Scientist: The surface this nanobody covers combines strands, short helical stretches and loops on its target, a bacterial nucleotidyltransferase domain-containing protein.

The target sequence is: MKAIPLPPITDEVIHQVRDRIVEAVHPEQIWLFGSAARGKTREGSDLDLLVVMDLPEGVSHYAQAAKIHSLFRDLLVPMDIIVMPPEEFARWHSTPGHIARIATRDGVLLHG

The starting nanobody is: QVQLVESGGGLVQAGGSLRLSCAASGFTFSGKWMYWYRQAPGKEREWVAAILGSSGRTRYADSVKGRFTISRDNAKNTVYLQMNSLKPEDTAVYYCNVLVFEAGSGGKDYWGQGTQVTVSA

The predicted pose of the binder on its target:
């Protein structure tokens, strides 16, 4: 009929994403936020994830987020991944306007 | 009702030590990330230390690293902050904090009333 729509994000997909991240990088916490956390799966929705973990030696938070994103080449799931060290999360999780607070106020804890 | 009650503050000379306690109730304590913050007069509240839930690992602000130690006793639902080698710049009200989740909503911050620590020169 039309261009093929992206599949909805289901609880099964969310749990699969959680489990792969946990196995690959052993994070302290994973937070789901954004539209997927507030509502049900919808066509075109992204997975917005905050992954709280120590950065490996010599790896920027951007590089680590890209490595985590690469775990899902076989999935057609749009994702926005933010990696944050535990001390930055602790510093900012209660600060209005900071992504750490936004993610935890509007989101749900998937792991940790 | 989630409650956090700090105690153990007081007046101490520079170089001294204090141990703060935070008694927690009204939520499932074990596994939660627990935090200490402090606020000096005329300054913003700043993070001091954290003890991470399932791993039990600890993290510290640079200004206190090596001098302060956070710990927990899950049987007593209590978090501690051992403060050694105290400096006048450590003078502040110290707060205990937890982020707790409720079904169907995001996390909610809970704070204690605070306990005053004063370090004299």
């Amino acid at each position: 009929m039309k261009a093929i729509p992206l599949p909805p994000i289901t609880d099964e997909v969310i749990h699969q994403v959680r489990d792969r991240i946990v196995e690959a990088v052993h994070p302290e916490q994973i937070w789901l936020f954004g539209s997927a956390a507030r509502g049900k799966t919808r066509e075109g929705s992204d997975l917005d994830l905050l992954v709280v973990m120590d950065l490996p030696e010599g790896v920027s938070h951007y590089a680590q987020a890209a490595k985590i994103h690469s775990l899902f080449r076989d999935l057609l799931v749009p994702m926005d991944i933010i990696v944050m060290p535990p001390e930055e999360f602790a510093r900012w999780h209660s600060t209005p306007g900071h992504i750490a607070r936004i993610a935890t106020r509007d989101g749900v804890l998937l792991h940790g | 009702q989630v409650q956090l009650v700090e105690s153990g503050g007081g007046l101490v000379q520079a170089g001294g030590s204090l141990r703060l306690s935070c008694a927690a109730s009204g939520f499932t304590f074990s596994g939660k990330w627990m935090y200490w913050y402090r606020q000096a007069p005329g300054k913003e509240r700043e993070w001091v230390a954290a003890i991470l839930g399932s791993s039990g690992r600890t993290r510290y602000a640079d200004s206190v690293k090596g001098r302060f130690t956070i710990s927990r006793d899950n049987a007593k639902n209590t978090v501690y902050l051992q403060m050694n080698s105290l400096k006048p710049e450590d003078t502040a009200v110290y707060y205990c904090n937890v982020l707790v989740f409720e079904a169907g909503s995001g996390g909610k911050d809970y704070w204690g009333q605070g306990t005053q620590v004063t370090v004299s020169a």

How should I read the comparisons?

Colleague: Every structure and binding effect here is a computational prediction, with nothing measured. Each variant is compared with the template, the best design so far. Numbering runs sequentially along each chain, without an antibody scheme.

Scientist: Does Y35F in CDR1 damage the interface?

Colleague: No, predicted binding holds. Either ring rests against the target's A90 and H93, suggesting the hydroxyl is dispensable. Elsewhere, the binder's Y37 loses its hydrogen bond to H93, and its F101 trades the target's W31 and L109 for V108. The template stays.

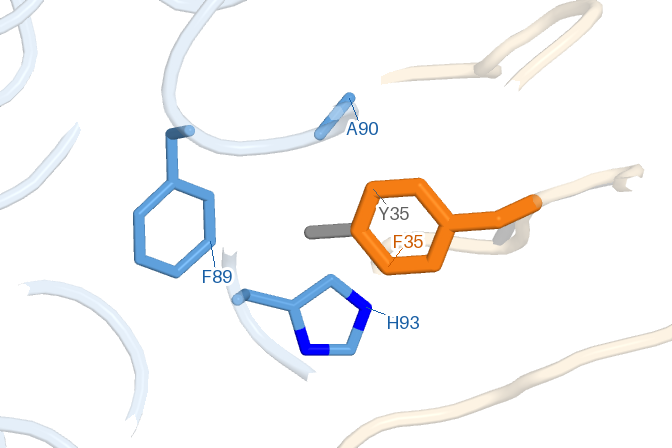
Y35F beside the target's F89, A90 and H93, with the old side chain gray, the new one orange and target residues blue. Dashes in these pictures mark polar contacts in a single prediction; the text counts only contacts that most of the models share.

Scientist: Is A50D+N97A a stronger or weaker binder?

Colleague: Far weaker, as predicted, with no dependable pose. In CDR2, A50 only grazes the target's A90, where an aspartate might bury a charge. In CDR3, alanine cannot make N97's hydrogen bond to the target's H93. Either could be responsible.

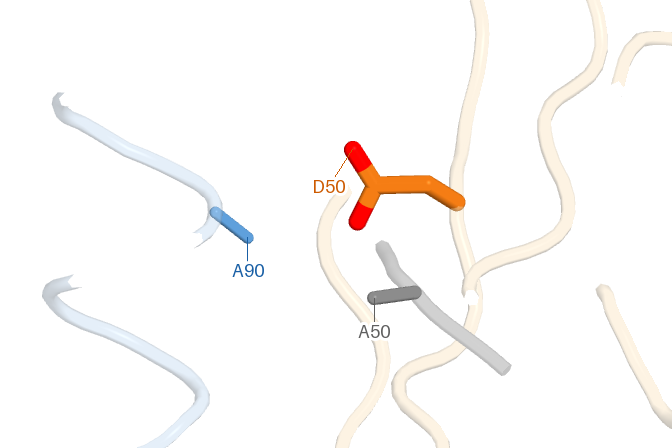
A50D near the target's A90.

Scientist: What happens to affinity with L52K in CDR2?

Colleague: Predicted affinity falls sharply, and the binding position becomes uncertain. Leucine lies against the target's E28 and P86. Lysine might seem a match for the glutamate, but the spot probably suits a compact, nonpolar side chain.

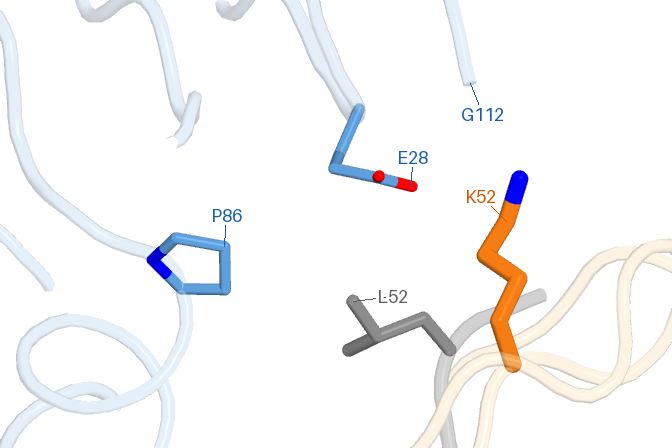
L52K, laid onto the earlier pose, with the target's E28, P86 and G112.

Scientist: Does R57I, also in CDR2, give the target a stronger partner?

Colleague: No, a much weaker one is predicted, without a reliable pose. Arginine forms salt bridges with the target's E28 and D54, and isoleucine offers those acids no charge to pair with.

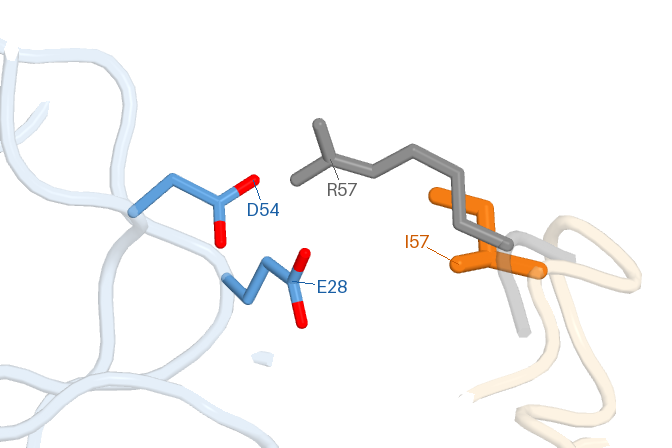
R57I with the target's E28 and D54.

Scientist: Does Y35E+D109N harm the interface?

Colleague: Yes, predicted binding suffers badly, and no convincing pose emerges. Glutamate puts a charge where a ring met the target's A90 and H93. Asparagine neutralizes a CDR3 residue that just brushes the target's H93 and S94. Losing the ring is a plausible cause, but this pair cannot establish that.

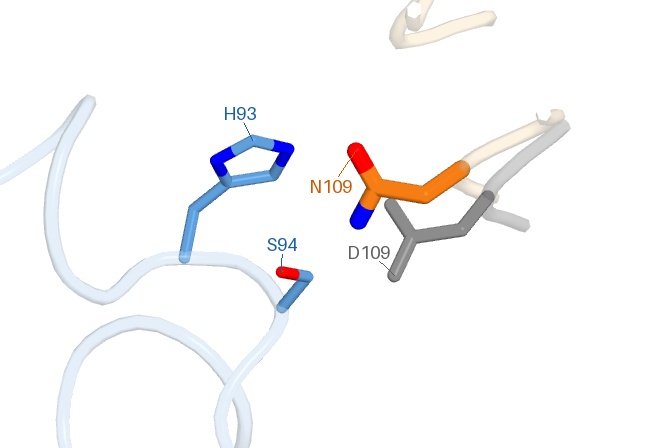
D109N, laid onto the earlier pose, with the target's H93 and S94.

Scientist: Is R57L+S105N stronger or weaker than the template?

Colleague: Weaker in the prediction, with an uncertain pose. Leucine again removes the charge facing the target's E28 and D54, while S105 in CDR3 had only a glancing contact with the target's G107. That fits a need for arginine at 57, though the substitutions aren't separated.

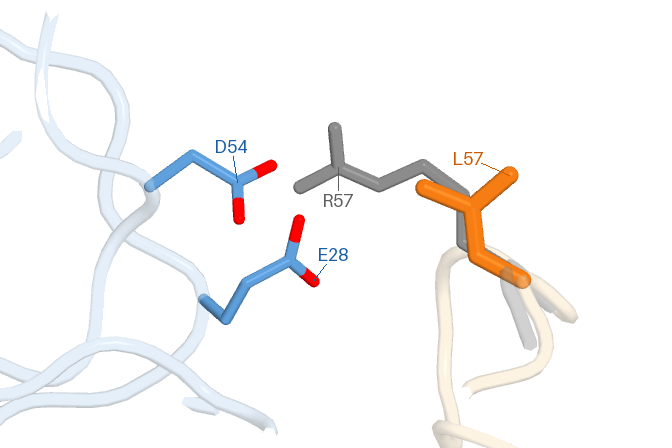
R57L with the target's E28 and D54.

Scientist: How does affinity respond to F101Y in CDR3?

Colleague: Predicted affinity rises. Phenylalanine sits against the target's W31 and L109, and tyrosine keeps both while adding V108. The ring seems to cover this strand surface more fully, with no hydrogen bond evident for its hydroxyl. This becomes the template.

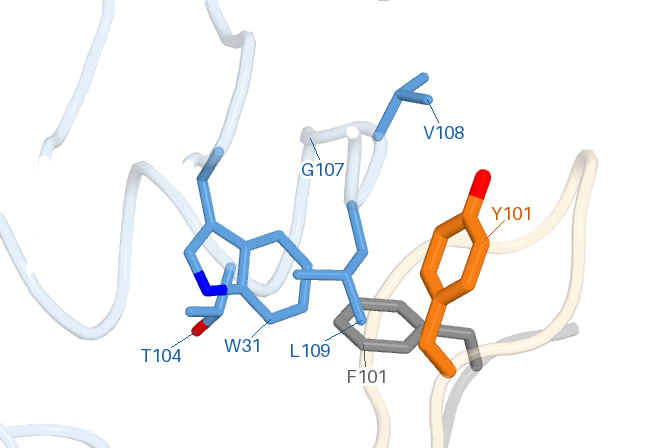
F101Y among the target's W31, T104, G107, V108 and L109.

Scientist: Does L99P in CDR3 make a stronger partner?

Colleague: No, the modelled partner is far weaker. Leucine reaches the target's W31 and T104, whereas proline touches only H93. Proline is shorter and restricts the backbone, so it may both leave a gap and distort the loop.

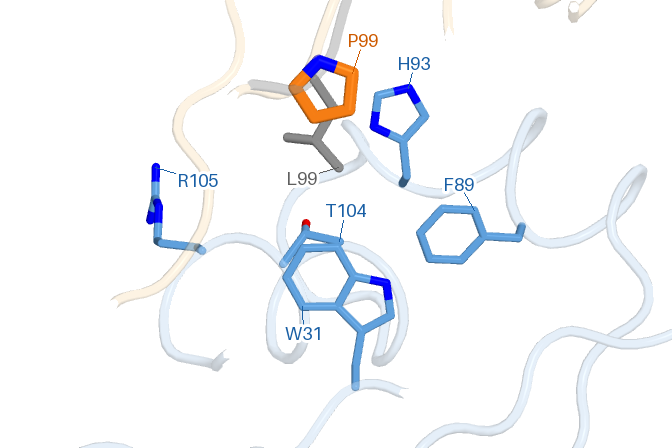
L99P with the target's W31, F89, H93, T104 and R105.

Scientist: Is Y35F+V100I damaging to the interface?

Colleague: No, it is predicted to benefit binding. F35 keeps the contacts with the target's A90 and H93, neither residue at CDR3 position 100 steadily touches the target, and the binder's L99 loses contact with W31. These contacts don't explain the gain. Y35F alone was neutral, but on an earlier template, so I can't credit V100I alone. Both enter the template.

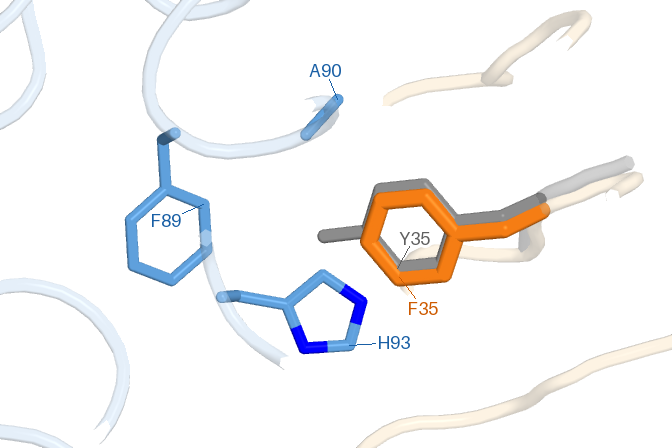
Y35F with the target's F89, A90 and H93.

Scientist: Is F29I in CDR1 stronger or weaker?

Colleague: Much weaker, by prediction, with no trustworthy pose. F29 has no steady contact with the target, so the interface offers no explanation. A phenylalanine here commonly tucks into the nanobody itself, and it may support the loop carrying the binder's W33.

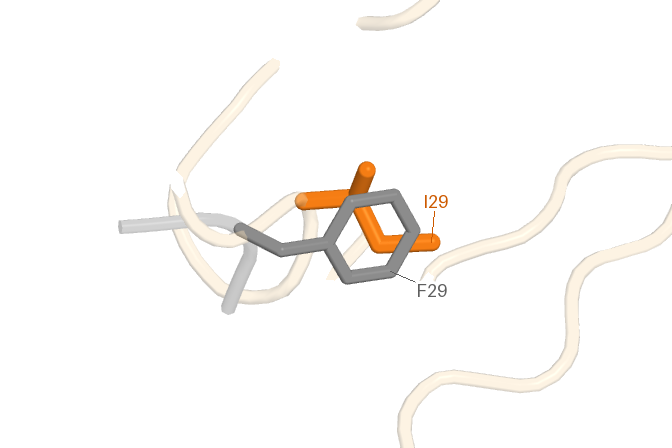
F29I, with no target residue close enough to be drawn.

Scientist: What does Y101I do to affinity?

Colleague: Computed affinity drops steeply. Isoleucine still meets the target's W31 but gives up V108 and L109. Since phenylalanine also reached beyond W31, this patch appears to need the breadth of a ring as well as hydrophobicity.

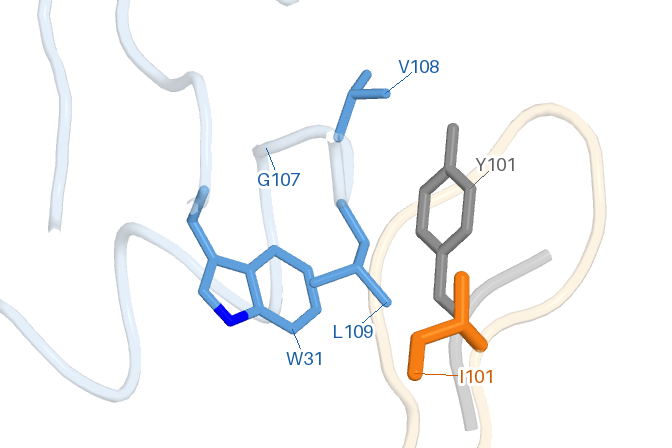
Y101I with the target's W31, G107, V108 and L109.

Scientist: Does D109N by itself give a stronger partner?

Colleague: Yes, a stronger one is predicted. In this template, aspartate hydrogen-bonds to the target's H93, lies against S94 and forms a salt bridge with R105. Asparagine keeps the first two and drops the bridge, while the binder's Y37 gains packing against H93. A neutral amide may be easier to accommodate at the interface. This also points to Y35E as the likelier problem in the earlier pair, although the template differed. N109 is carried forward.

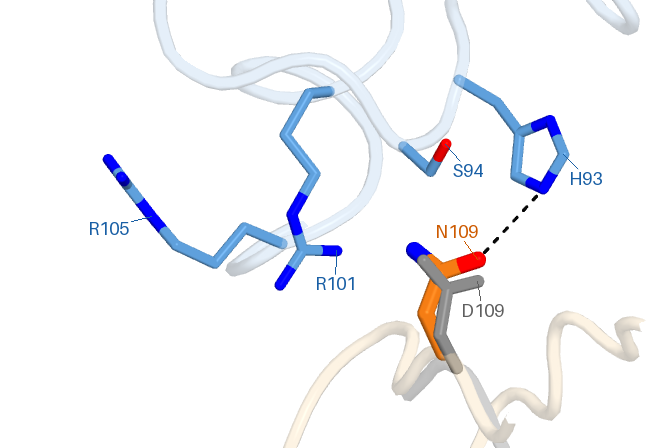
D109N with the target's H93, S94, R101 and R105.

Scientist: Does N97S hurt the interface?

Colleague: Yes, modelled binding suffers greatly, and the pose is no longer well defined. Asparagine hydrogen-bonds to the target's H93. Serine is polar too, but probably too short to do the same job.

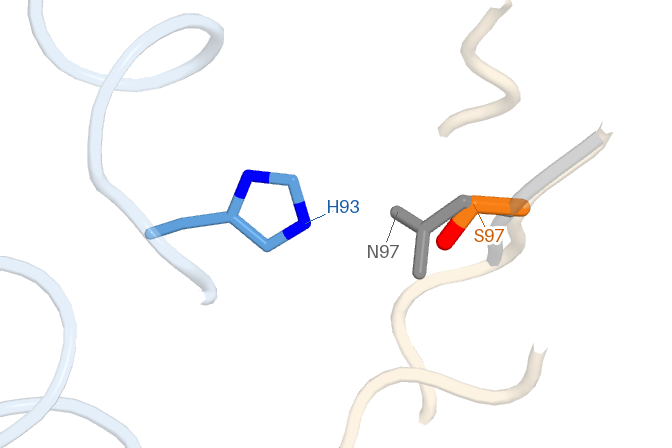
N97S, laid onto the earlier pose, with the target's H93.

Scientist: Is N109E the stronger or the weaker binder?

Colleague: The weaker, as predicted. Glutamate stays against the target's S94 and gains a salt bridge with R101, but the hydrogen bond to H93 disappears, as does the packing of the binder's Y37 on that histidine. Both acids tried here form salt bridges and both trail asparagine, suggesting that the fit around H93 matters more.

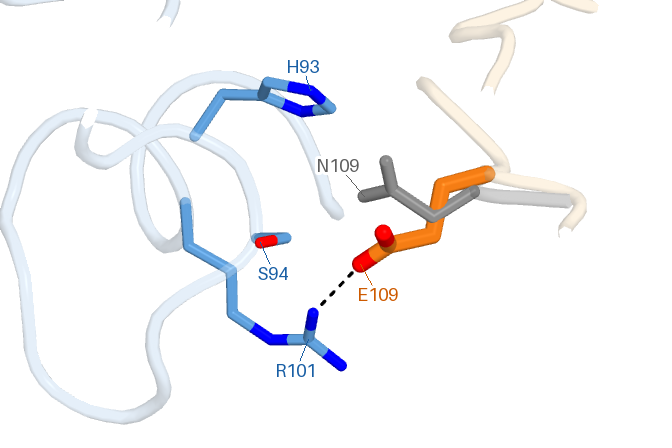
N109E with the target's H93, S94 and R101.

Scientist: Where does affinity go with W33H+G106D?

Colleague: Predicted affinity falls a long way, leaving no credible pose. W33 in CDR1 spans the target's E28, Q29, V52 and F89, which a smaller histidine may not manage. G106 in CDR3 skims the target's loop and helix from T104 to G107, where aspartate adds bulk and charge near the target's own D106. Their shares can't be separated.

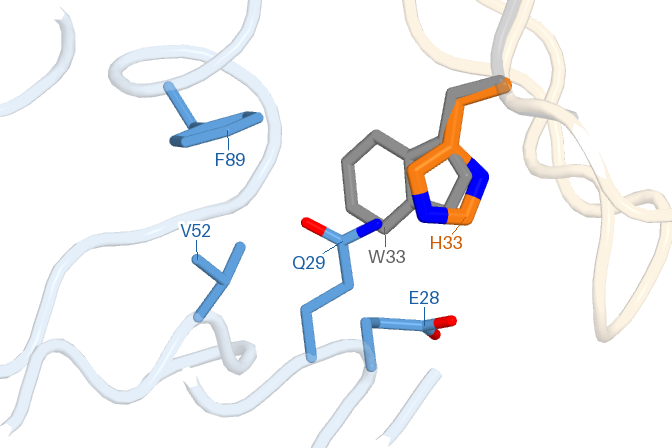
W33H, laid onto the earlier pose, with the target's E28, Q29, V52 and F89.

Scientist: Does W33Q+S105Q offer the target a stronger partner?

Colleague: No, a far weaker one in the prediction. The pose shifts, and neither glutamine keeps a steady contact. The binder's S105 only grazed the target's R105, whereas W33 filled a broad patch, so losing tryptophan is the likelier cause, though it isn't isolated.

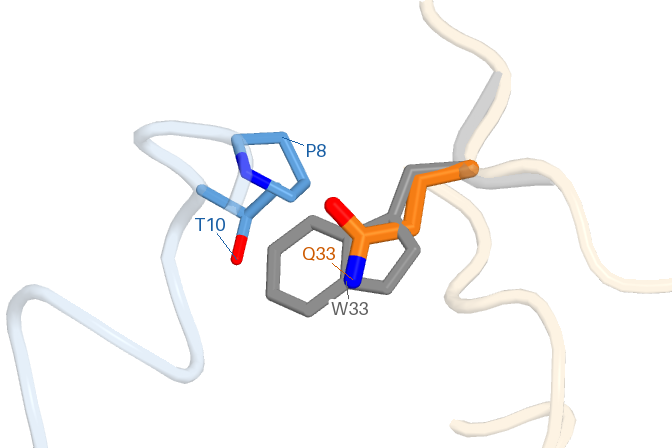
W33Q, with the old binder laid onto the new pose, near the target's P8 and T10.

Scientist: Which design comes out best overall?

Colleague: The one carrying Y35F+V100I+F101Y+D109N. It is predicted to bind far better than the starting nanobody, and its modelled interface is confident.

Its sequence is: QVQLVESGGGLVQAGGSLRLSCAASGFTFSGKWMFWYRQAPGKEREWVAAILGSSGRTRYADSVKGRFTISRDNAKNTVYLQMNSLKPEDTAVYYCNVLIYEAGSGGKNYWGQGTQVTVSA

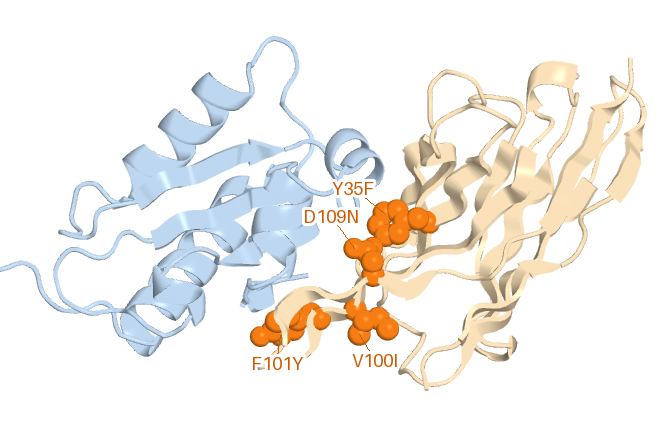
The final complex, with the target pale blue, the binder pale orange and side chains that differ from the start as orange spheres.

Scientist: So what does this target want from a binder?

Colleague: The predictions favor broad rings and snug nonpolar side chains. The binder's W33 covers the patch around the target's V52 and F89, Y101 spans W31, V108 and L109, and F35 meets A90 and H93. Leucines suit binder positions 52 and 99, and F29 is worth keeping despite its lack of contact.

They also favor neutral hydrogen-bonding partners around the target's H93, supplied by the binder's N97, N109 and framework Y37. Positive charge suits the acidic edge, where the binder's R57 pairs with E28 and R59 with D54 and E87. Like Y37 and R59, the framework's W47 and W111 make contacts but were never varied, and the same goes for the binder's S55 and G107.

The predictions argue against losing the rings, shortening N97, or placing lysine at 52, a nonpolar residue at 57, proline at 99 or an acid at 109. Here, gaining a salt bridge appears to be a poor trade if it disturbs the fit around the target's H93.